# A minibinder against a Sphingomonas YCII-related domain

A histidine sits on a β-strand of the YCII-related domain-containing protein from Sphingomonas sp. Leaf343, offering a partner both its ring and its backbone. This protein is the target, and the binder is a 67-residue minibinder. All structures and effects described here are computed by a predictive model rather than measured, and real binding may differ.

Target sequence: MDTYRNRTSGNIMKSYFCKYIPPRPDFFATMTPVETNVMSDRDAWQTTLLNHGLIAAHGSVDDADGRYDVVIYTVATYDDVRDVTAEDPLIRSGIGSYQIFDMPVLRTL

Starting binder sequence: MRVRLNPRGELDITLPPAPLTDGVVAAIFVLAIEVARRRVPDARTATVRVRAGRNRIVIRVRVRPPQ

A model of the two together, with the target as the first chain:
């Protein structure tokens, strides 16, 4: 995967608002040992992306209907963010889903 | 809006209450990134936690500088 190399001179990286929706409202409070192990793999995977500059921000939202996660991926195209989210260990394991939205231009340049 | 730096170097942002629709949450993350970059201009990422309280939205931002 070459998405971070697309930051060469002249290329514009875009930010995508990606909402990770857990499989149930209380997921983060009730993870099984299997789910916890997958989450550990996901944390390691996300750290790699952070180190390559592909994540502008990440975190959680405590909503009345349950907690969910948000990741702001910085990549060149929508196809890139679709590929990145498909590689999330939670998604590869069939746990939860992503919704992907375009974002306004972030003031990074 | 209030922005405060806590003793651990995290930014606490307080906003008026609003439903946490997808648009509002996206705007909050944009705001968090902009505030973080104003304080740490070479920051590469921010970790953001958003909570809707009874009377306010509370946002905590931890900034990671470049490696």
């Amino acid at each position: 995967m070459d998405t971070y190399r697309n930051r060469t001179s002249g290329n514009i990286m875009k930010s995508y608002f990606c909402k990770y929706i857990p499989p149930r409202p209380d997921f983060f409070a009730t993870m099984t040992p299997v789910e916890t192990n997958v989450m550990s793999d996901r944390d390691a995977w996300q750290t790699t992306l952070l180190n390559h500059g592909l994540i502008a921000a990440h975190g959680s939202v405590d909503d009345a209907d349950g907690r969910y996660d948000v990741v702001i991926y910085t990549v060149a195209t929508y196809d890139d963010v679709r590929d990145v989210t498909a590689e999330d260990p939670l998604i590869r394991s069939g746990i939860g889903s992503y919704q992907i939205f375009d974002m306004p231009v972030l003031r990074t340049l | 809006m209030r922005v405060r730096l806590n003793p651990r170097g995290e930014l606490d942002i307080t906003l008026p209450p609003a439903p946490l629709t997808d648009g509002v949450v996206a705007a909050i993350f944009v705001l968090a990134i902009e505030v973080a970059r104003r304080r740490v201009p070479d920051a590469r990422t921010a970790t953001v936690r958003v909570r809707a309280g009874r009377n306010r939205i509370v946002i905590r931002v931890r900034v990671r500088p470049p490696q």

The histidine is His58. The binder's third strand pairs with the target backbone from Ala56 to Asp62, while its helix lies against target Phe17, Val70, Ile72 and Phe101. Every change is made in the binder, and each mutant is compared with the parent sequence, the best design up to that point.

## E34S/R51K

Binder Glu34 grazes target Arg107, and Arg51 rests against target Asp62. With E34S/R51K, predicted binding holds. Ser34 finds no steady partner, Lys51 keeps the contact, and binder Ala52 gains a backbone hydrogen bond to Asp62. One long cation seems to replace another easily.

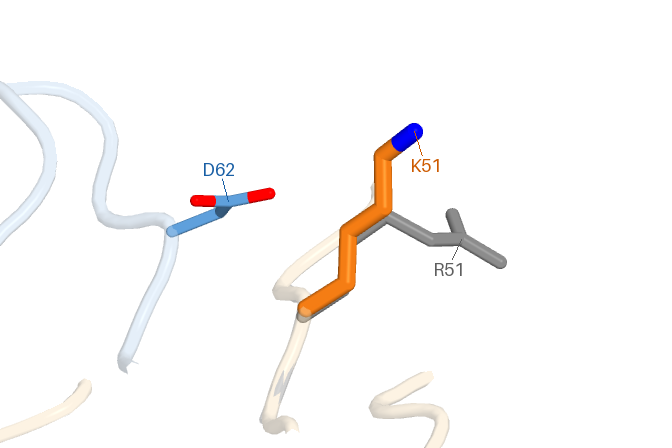
R51K beside target Asp62, with the old side chain gray, the new one orange and target residues blue. Only one of the repeated predictions is pictured each time, with dashes for its possible hydrogen bonds; some don't hold up in repeat predictions, and the text doesn't count them.

## T47I/R51E

Binder Thr47 touches and hydrogen-bonds to target His58, while Arg51 meets Asp62. T47I/R51E is probably neutral for predicted binding. Ile47 touches the histidine without the hydrogen bond, and Glu51 stays against Asp62 despite their like charges. Ala52 again bonds to the Asp62 backbone. Neither the hydroxyl nor the positive charge seems essential.

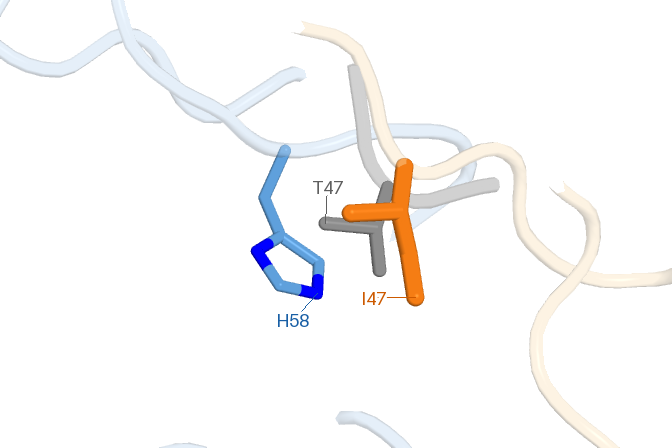
T47I beside target His58.

## L20D/V48A

Binder Leu20 brushes target Val61, Asp62, Asp63 and Tyr68, and Val48 pairs with the backbone of His58 and Ser60. L20D/V48A appears severely detrimental to predicted binding. No reliable complex emerges. Aspartate may be repelled by the acidic loop, or alanine may weaken the strand.

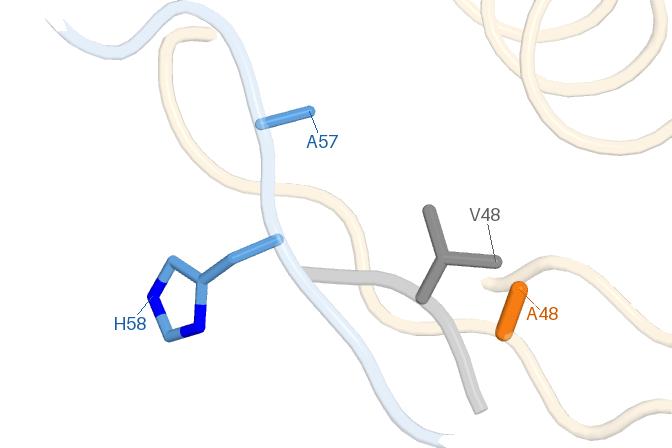
V48A near target Ala57 and His58.

## F29H/T45I/R49L/V50R

Binder Phe29 lies against target His58, Gly59, Val70 and Ile72, and Thr45 against Leu50 and Ala56. Arg49 skims Ser60, while Val50 covers Val61 and pairs with Ser60 and Asp62. The mutant behaves as a badly compromised binder in the prediction, and its placement is uncertain. Putting polar groups at the greasy contacts of positions 29 and 50 is a plausible cause.

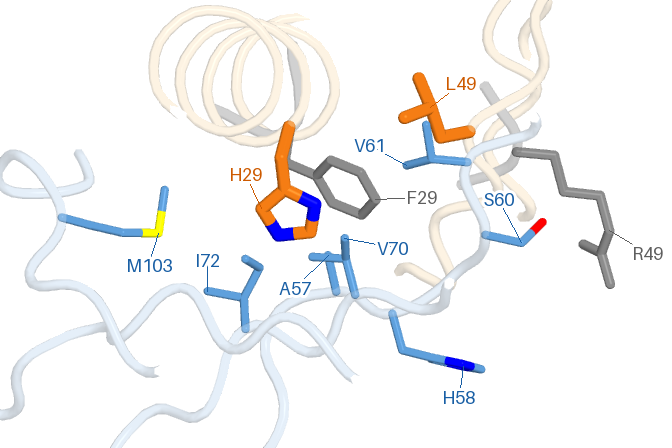
F29H and R49L laid onto the parent's pose, near target His58, Ser60, Val70 and Ile72.

## F29Y/T47W

Binder Phe29 and Thr47 both touch target His58. The F29Y/T47W complex is expected to be about as tight as the parent's. Tyr29 retains His58, Val70 and Ile72 and hydrogen-bonds to the Ser60 backbone, which may offset the cost of burying its hydroxyl. Trp47 rests on His58.

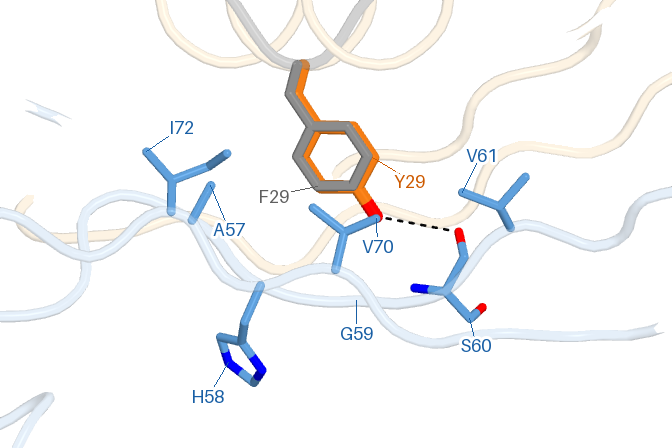
F29Y among target His58, Gly59, Ser60, Val70 and Ile72.

## T45A/A46V

Binder Thr45 touches target Leu50 and Ala56, and Ala46 pairs with the backbone of Ala56 and His58. The predicted effect of T45A/A46V is a tighter hold, and it becomes the parent sequence.

Ala45 keeps Leu50. Val46 retains the bond to His58, gives up the one to Ala56 and packs against Ala57, while binder Ile33 now reaches Ala56 and Ile72. Valine branches at its β-carbon, which favors strands, and may also fill space that alanine leaves empty. Neither change is tested alone.

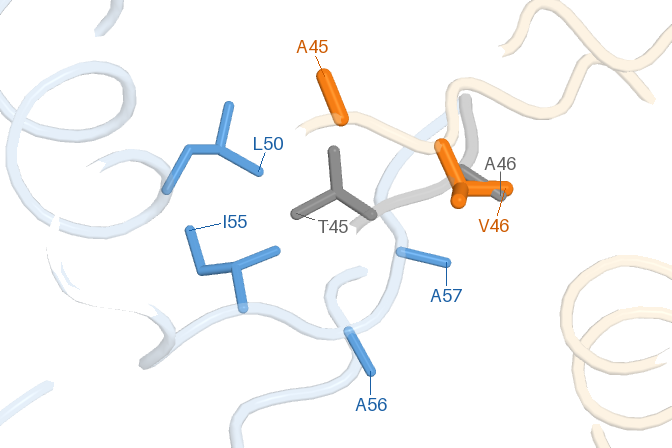
A46V and T45A near target Leu50, Ile55, Ala56 and Ala57.

## A45V/V46S/V48P/A52M

Binder Ala45 touches target Leu50, Val46 and Val48 pair with the target strand, and Ala52 grazes Asp62. With these changes, predicted binding worsens. The pairing slips, so that Val45 takes over Ala57 and binder Thr47 bonds to the His58 backbone. Ser46 hydrogen-bonds to His58, Pro48 bonds only to Ser60, and Met52 has no steady contact. Proline lacks an amide hydrogen, which probably disturbs the sheet.

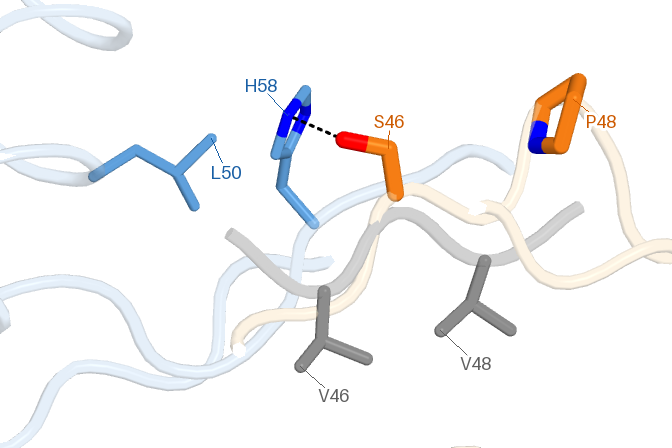
V48P and V46S near target Leu50 and His58, with the old binder laid onto the new pose.

## A26K/T47Y/V48Q/R49L

Binder Ala26 touches target Phe17, Thr47 bonds to His58, Val48 pairs with His58 and Ser60, and Arg49 skims Ser60. The mutant is probably a far worse binder, by the prediction. Lys26 reaches Met103 and the Asp102 backbone, and Tyr47 meets Ala57 and the His58 backbone, but Gln48 loses its pairing. Leu49 remains peripheral. Disruption of the strand likely outweighs the new contacts.

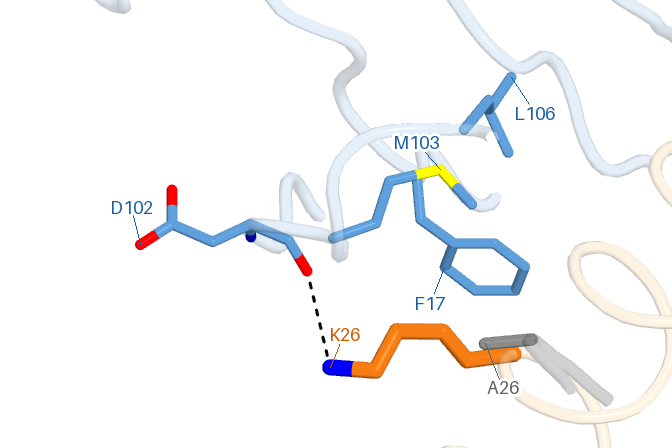
A26K near target Phe17, Asp102, Met103 and Leu106.

## L20K/D22W/A26S/R49A

Binder Asp22 forms a salt bridge with target Lys19 and touches Phe101. Ala26 meets Phe17, while Leu20 and Arg49 make glancing contacts. These changes appear highly detrimental to predicted binding. Lys20 forms a salt bridge with Asp63, Trp22 spreads over Phe17, Lys19, Val70 and Phe101, and Ser26 and Ala49 keep the old contacts. However, the Lys19 bridge is gone, and binder Val25 leaves Phe17 and Val61. The indole may crowd the helix out of its seat.

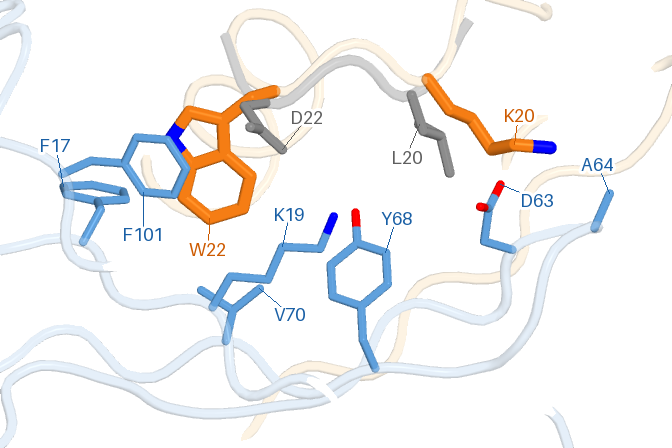
D22W and L20K near target Phe17, Lys19, Asp63 and Phe101.

## A27L/V46L/V50I/R51Y

Binder Ala27 touches target Leu109, Val46 touches Ala57, Val50 covers Val61 and Arg51 meets Asp62. This mutant behaves as a weaker binder in the model. The new strand residues keep their contacts, but Leu27 only brushes Leu109, and binder Ile33 loses Ala56 and Ile72. Added bulk may push the helix away, though the contacts single out no culprit.

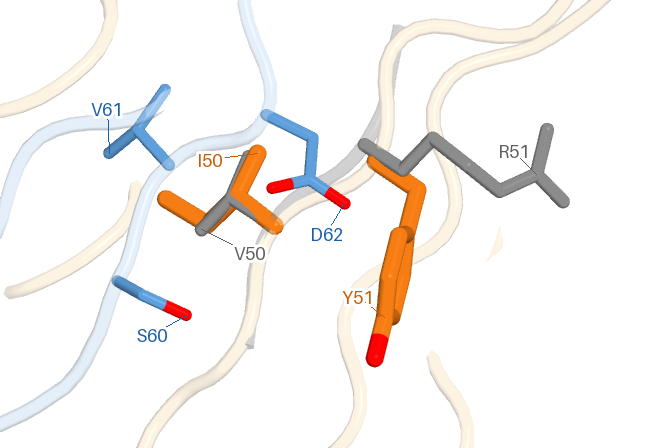
V50I and R51Y beside target Ser60, Val61 and Asp62.

## L20R/V25H/F29Y/V48L

Binder Leu20 brushes the target's acidic loop, Val25 touches Phe17 and Val61, Phe29 covers Val70 and Ile72, and Val48 pairs with the strand. The complex is predicted to be far less tight than the parent's, with no dependable geometry. Tyr29 is tolerated in an earlier mutant, so suspicion falls on the charge at 20, the polar ring at 25 or the loss of β-branching at 48.

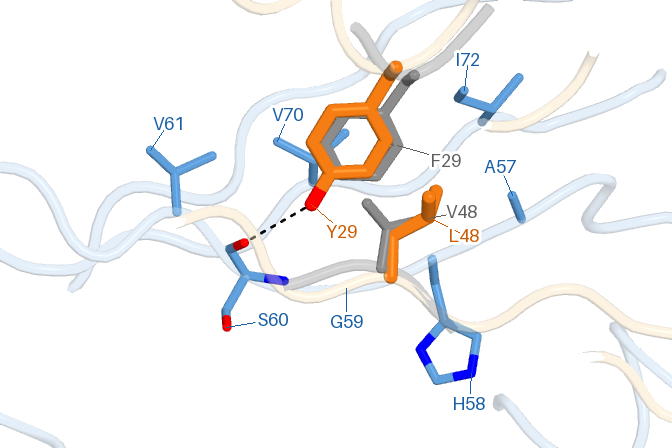
F29Y and V48L near target His58, Ser60, Val70 and Ile72.

## R44T/T47N

Binder Arg44 grazes target Leu50 and Asn51, and Thr47 hydrogen-bonds to His58. R44T/T47N leaves the computed hold neither tighter nor looser. Thr44 stays marginal, Asn47 touches His58 without bonding, and binder Ile33 loses Ile72. The hydrogen bond from position 47 again looks dispensable.

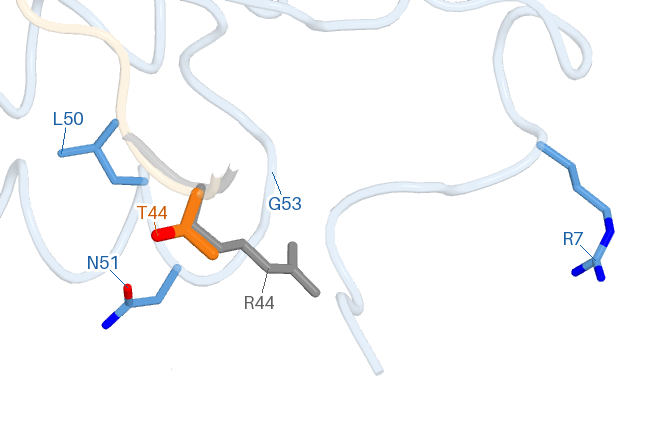
R44T near target Arg7, Leu50, Asn51 and Gly53.

## D12E/P17A/I33Y/E34R

Binder Ile33 packs against target Ala56, Ala57 and Ile72, while Asp12, Pro17 and Glu34 have no steady partners. With these changes, predicted binding improves, and the mutant becomes the parent sequence.

Tyr33 spans Ala56 and Leu109, and Arg34 hydrogen-bonds to both the side chain and the backbone of Thr108. Binder Val30 gains Val105, and Ala52 pairs with Asp62. Glu12 and Ala17 remain out of contact. The long side chains probably help by engaging the target's C-terminal end, although no change is isolated.

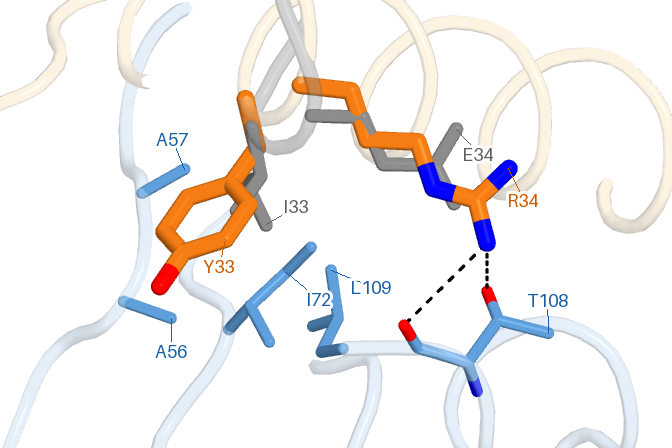
I33Y and E34R near target Ala56, Ile72, Thr108 and Leu109.

## G23R/A26Q/V46I/V48I

Binder Gly23 grazes target Met103, Ala26 touches Phe17 and Met103, and Val46 and Val48 pair with the strand. The mutant is probably neutral for predicted binding. Arg23 finds no partner, Gln26 lies on Phe17 and Phe101, and binder Phe29 shifts toward Phe17 and Val61. Both isoleucines preserve the pairing, plausibly because they share valine's β-branch.

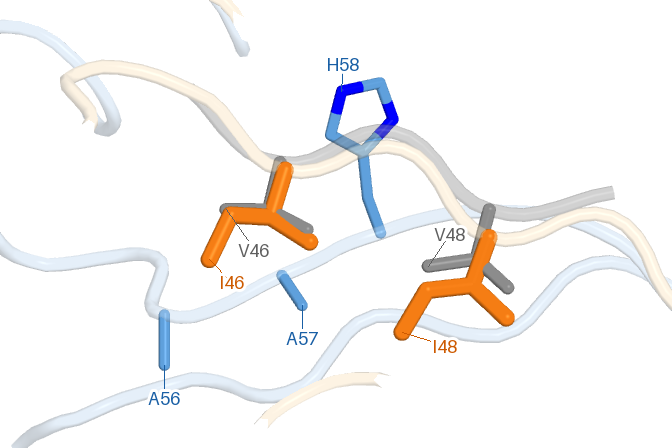
V48I and V46I beside target Ala56, Ala57 and His58.

## A26F/A27V/V46S/V50T

Binder Ala26 touches target Phe17 and Met103, Ala27 grazes Val105, Val46 meets Ala57 and Val50 covers Val61. The changes appear strongly detrimental to predicted binding. Phe26 adds Leu106 and Thr50 keeps its contacts, but Val27 has none and Ser46 loses Ala57. Binder Val30 and Tyr33 let go of Val105 and Leu109. The new ring may wedge the helix outward while the hydroxyls weaken the strand's nonpolar face.

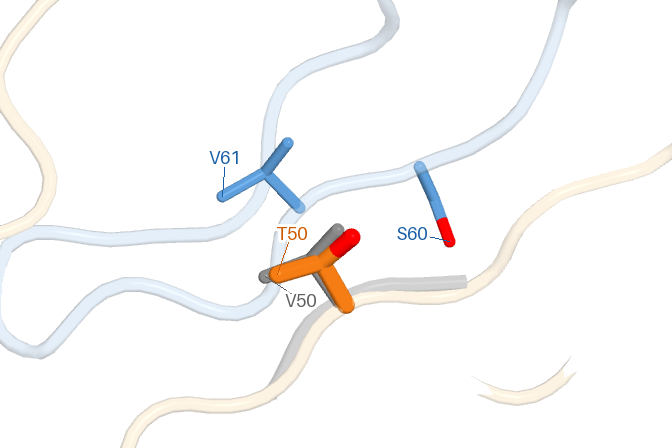
V50T beside target Ser60 and Val61.

## D22L/R44I/V46Q/V50W

Binder Asp22 bridges to target Lys19, Arg44 grazes Leu50 and Asn51, and Val46 and Val50 pair with the strand. The mutant is modelled as a much poorer binder. Leu22 touches Phe17 and Phe101 but cannot form the salt bridge, and positions 44, 46 and 50 leave the interface. The binder shifts, pairing through its own Val58 and Arg60 instead. Glutamine and tryptophan probably fit the original arrangement poorly.

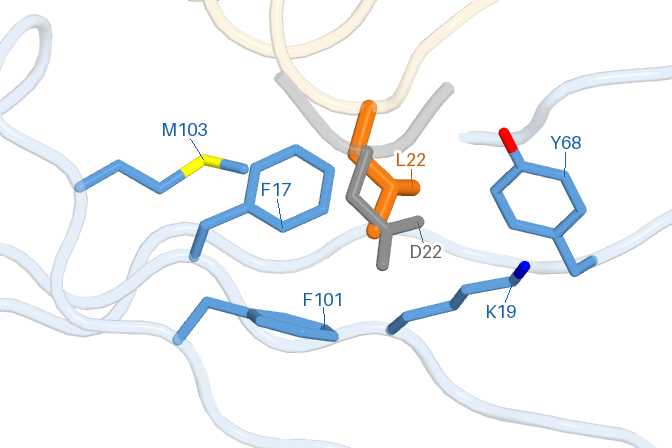
D22L near target Phe17, Lys19, Tyr68 and Phe101.

## R39Y/R44Q

Binder Arg39 has no steady contact, and Arg44 grazes target Leu50 and Asn51. The R39Y/R44Q complex is expected to be as tight as the parent's. Tyr39 stays clear, and Gln44 brushes Asn51, Ile55 and Ala56. Binder Val46 gains a backbone bond to Ala56, while Arg34 loses its bond to the Thr108 side chain. Both changed positions seem too peripheral to matter much.

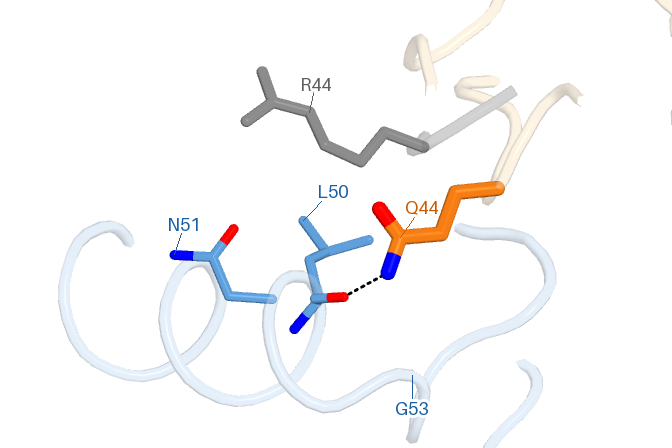
R44Q near target Leu50, Asn51 and Gly53.

## What the target asks of a binder

The best design carries T45A/A46V and D12E/P17A/I33Y/E34R. It is predicted, with a confidently modelled interface, to bind better than the starting sequence.

Final binder sequence: MRVRLNPRGELEITLPAAPLTDGVVAAIFVLAYRVARRRVPDARAVTVRVRAGRNRIVIRVRVRPPQ

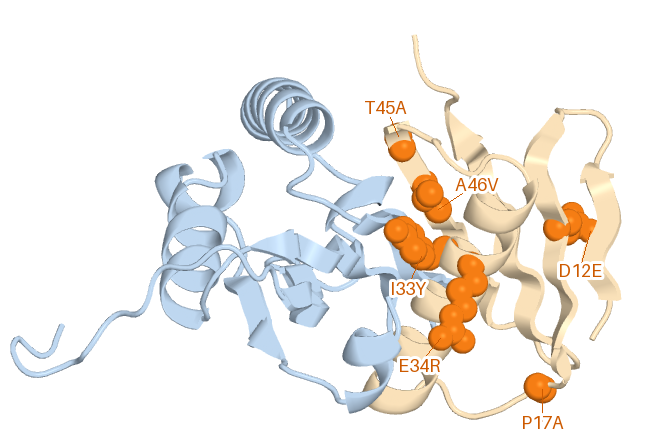
The final complex, with the target pale blue, the binder pale orange and side chains that differ from the start as orange spheres.

The predictions favor a strand paired with target His58, Ser60 and Asp62, carrying nonpolar β-branched residues: valine or isoleucine at binder positions 46 and 48, and valine at 50. Alanine at 45 suffices against target Leu50. Positions 44, 47 and 51 tolerate varied side chains.

On the binder's helix, they favor Asp22 opposite target Lys19, Val25 and Ala26 against Phe17, and phenylalanine or tyrosine at 29 over Val70 and Ile72. Val30, Tyr33 and Arg34 together engage the target from Val105 to Leu109.

The changes to avoid are inferred from mutants carrying several at once. They include a charge in place of binder Leu20, loss of Asp22, a bulky ring at 26, and proline or polar residues at 46, 48 or 50. In these predictions, extra contacts seldom repay a disturbed strand or a displaced helix.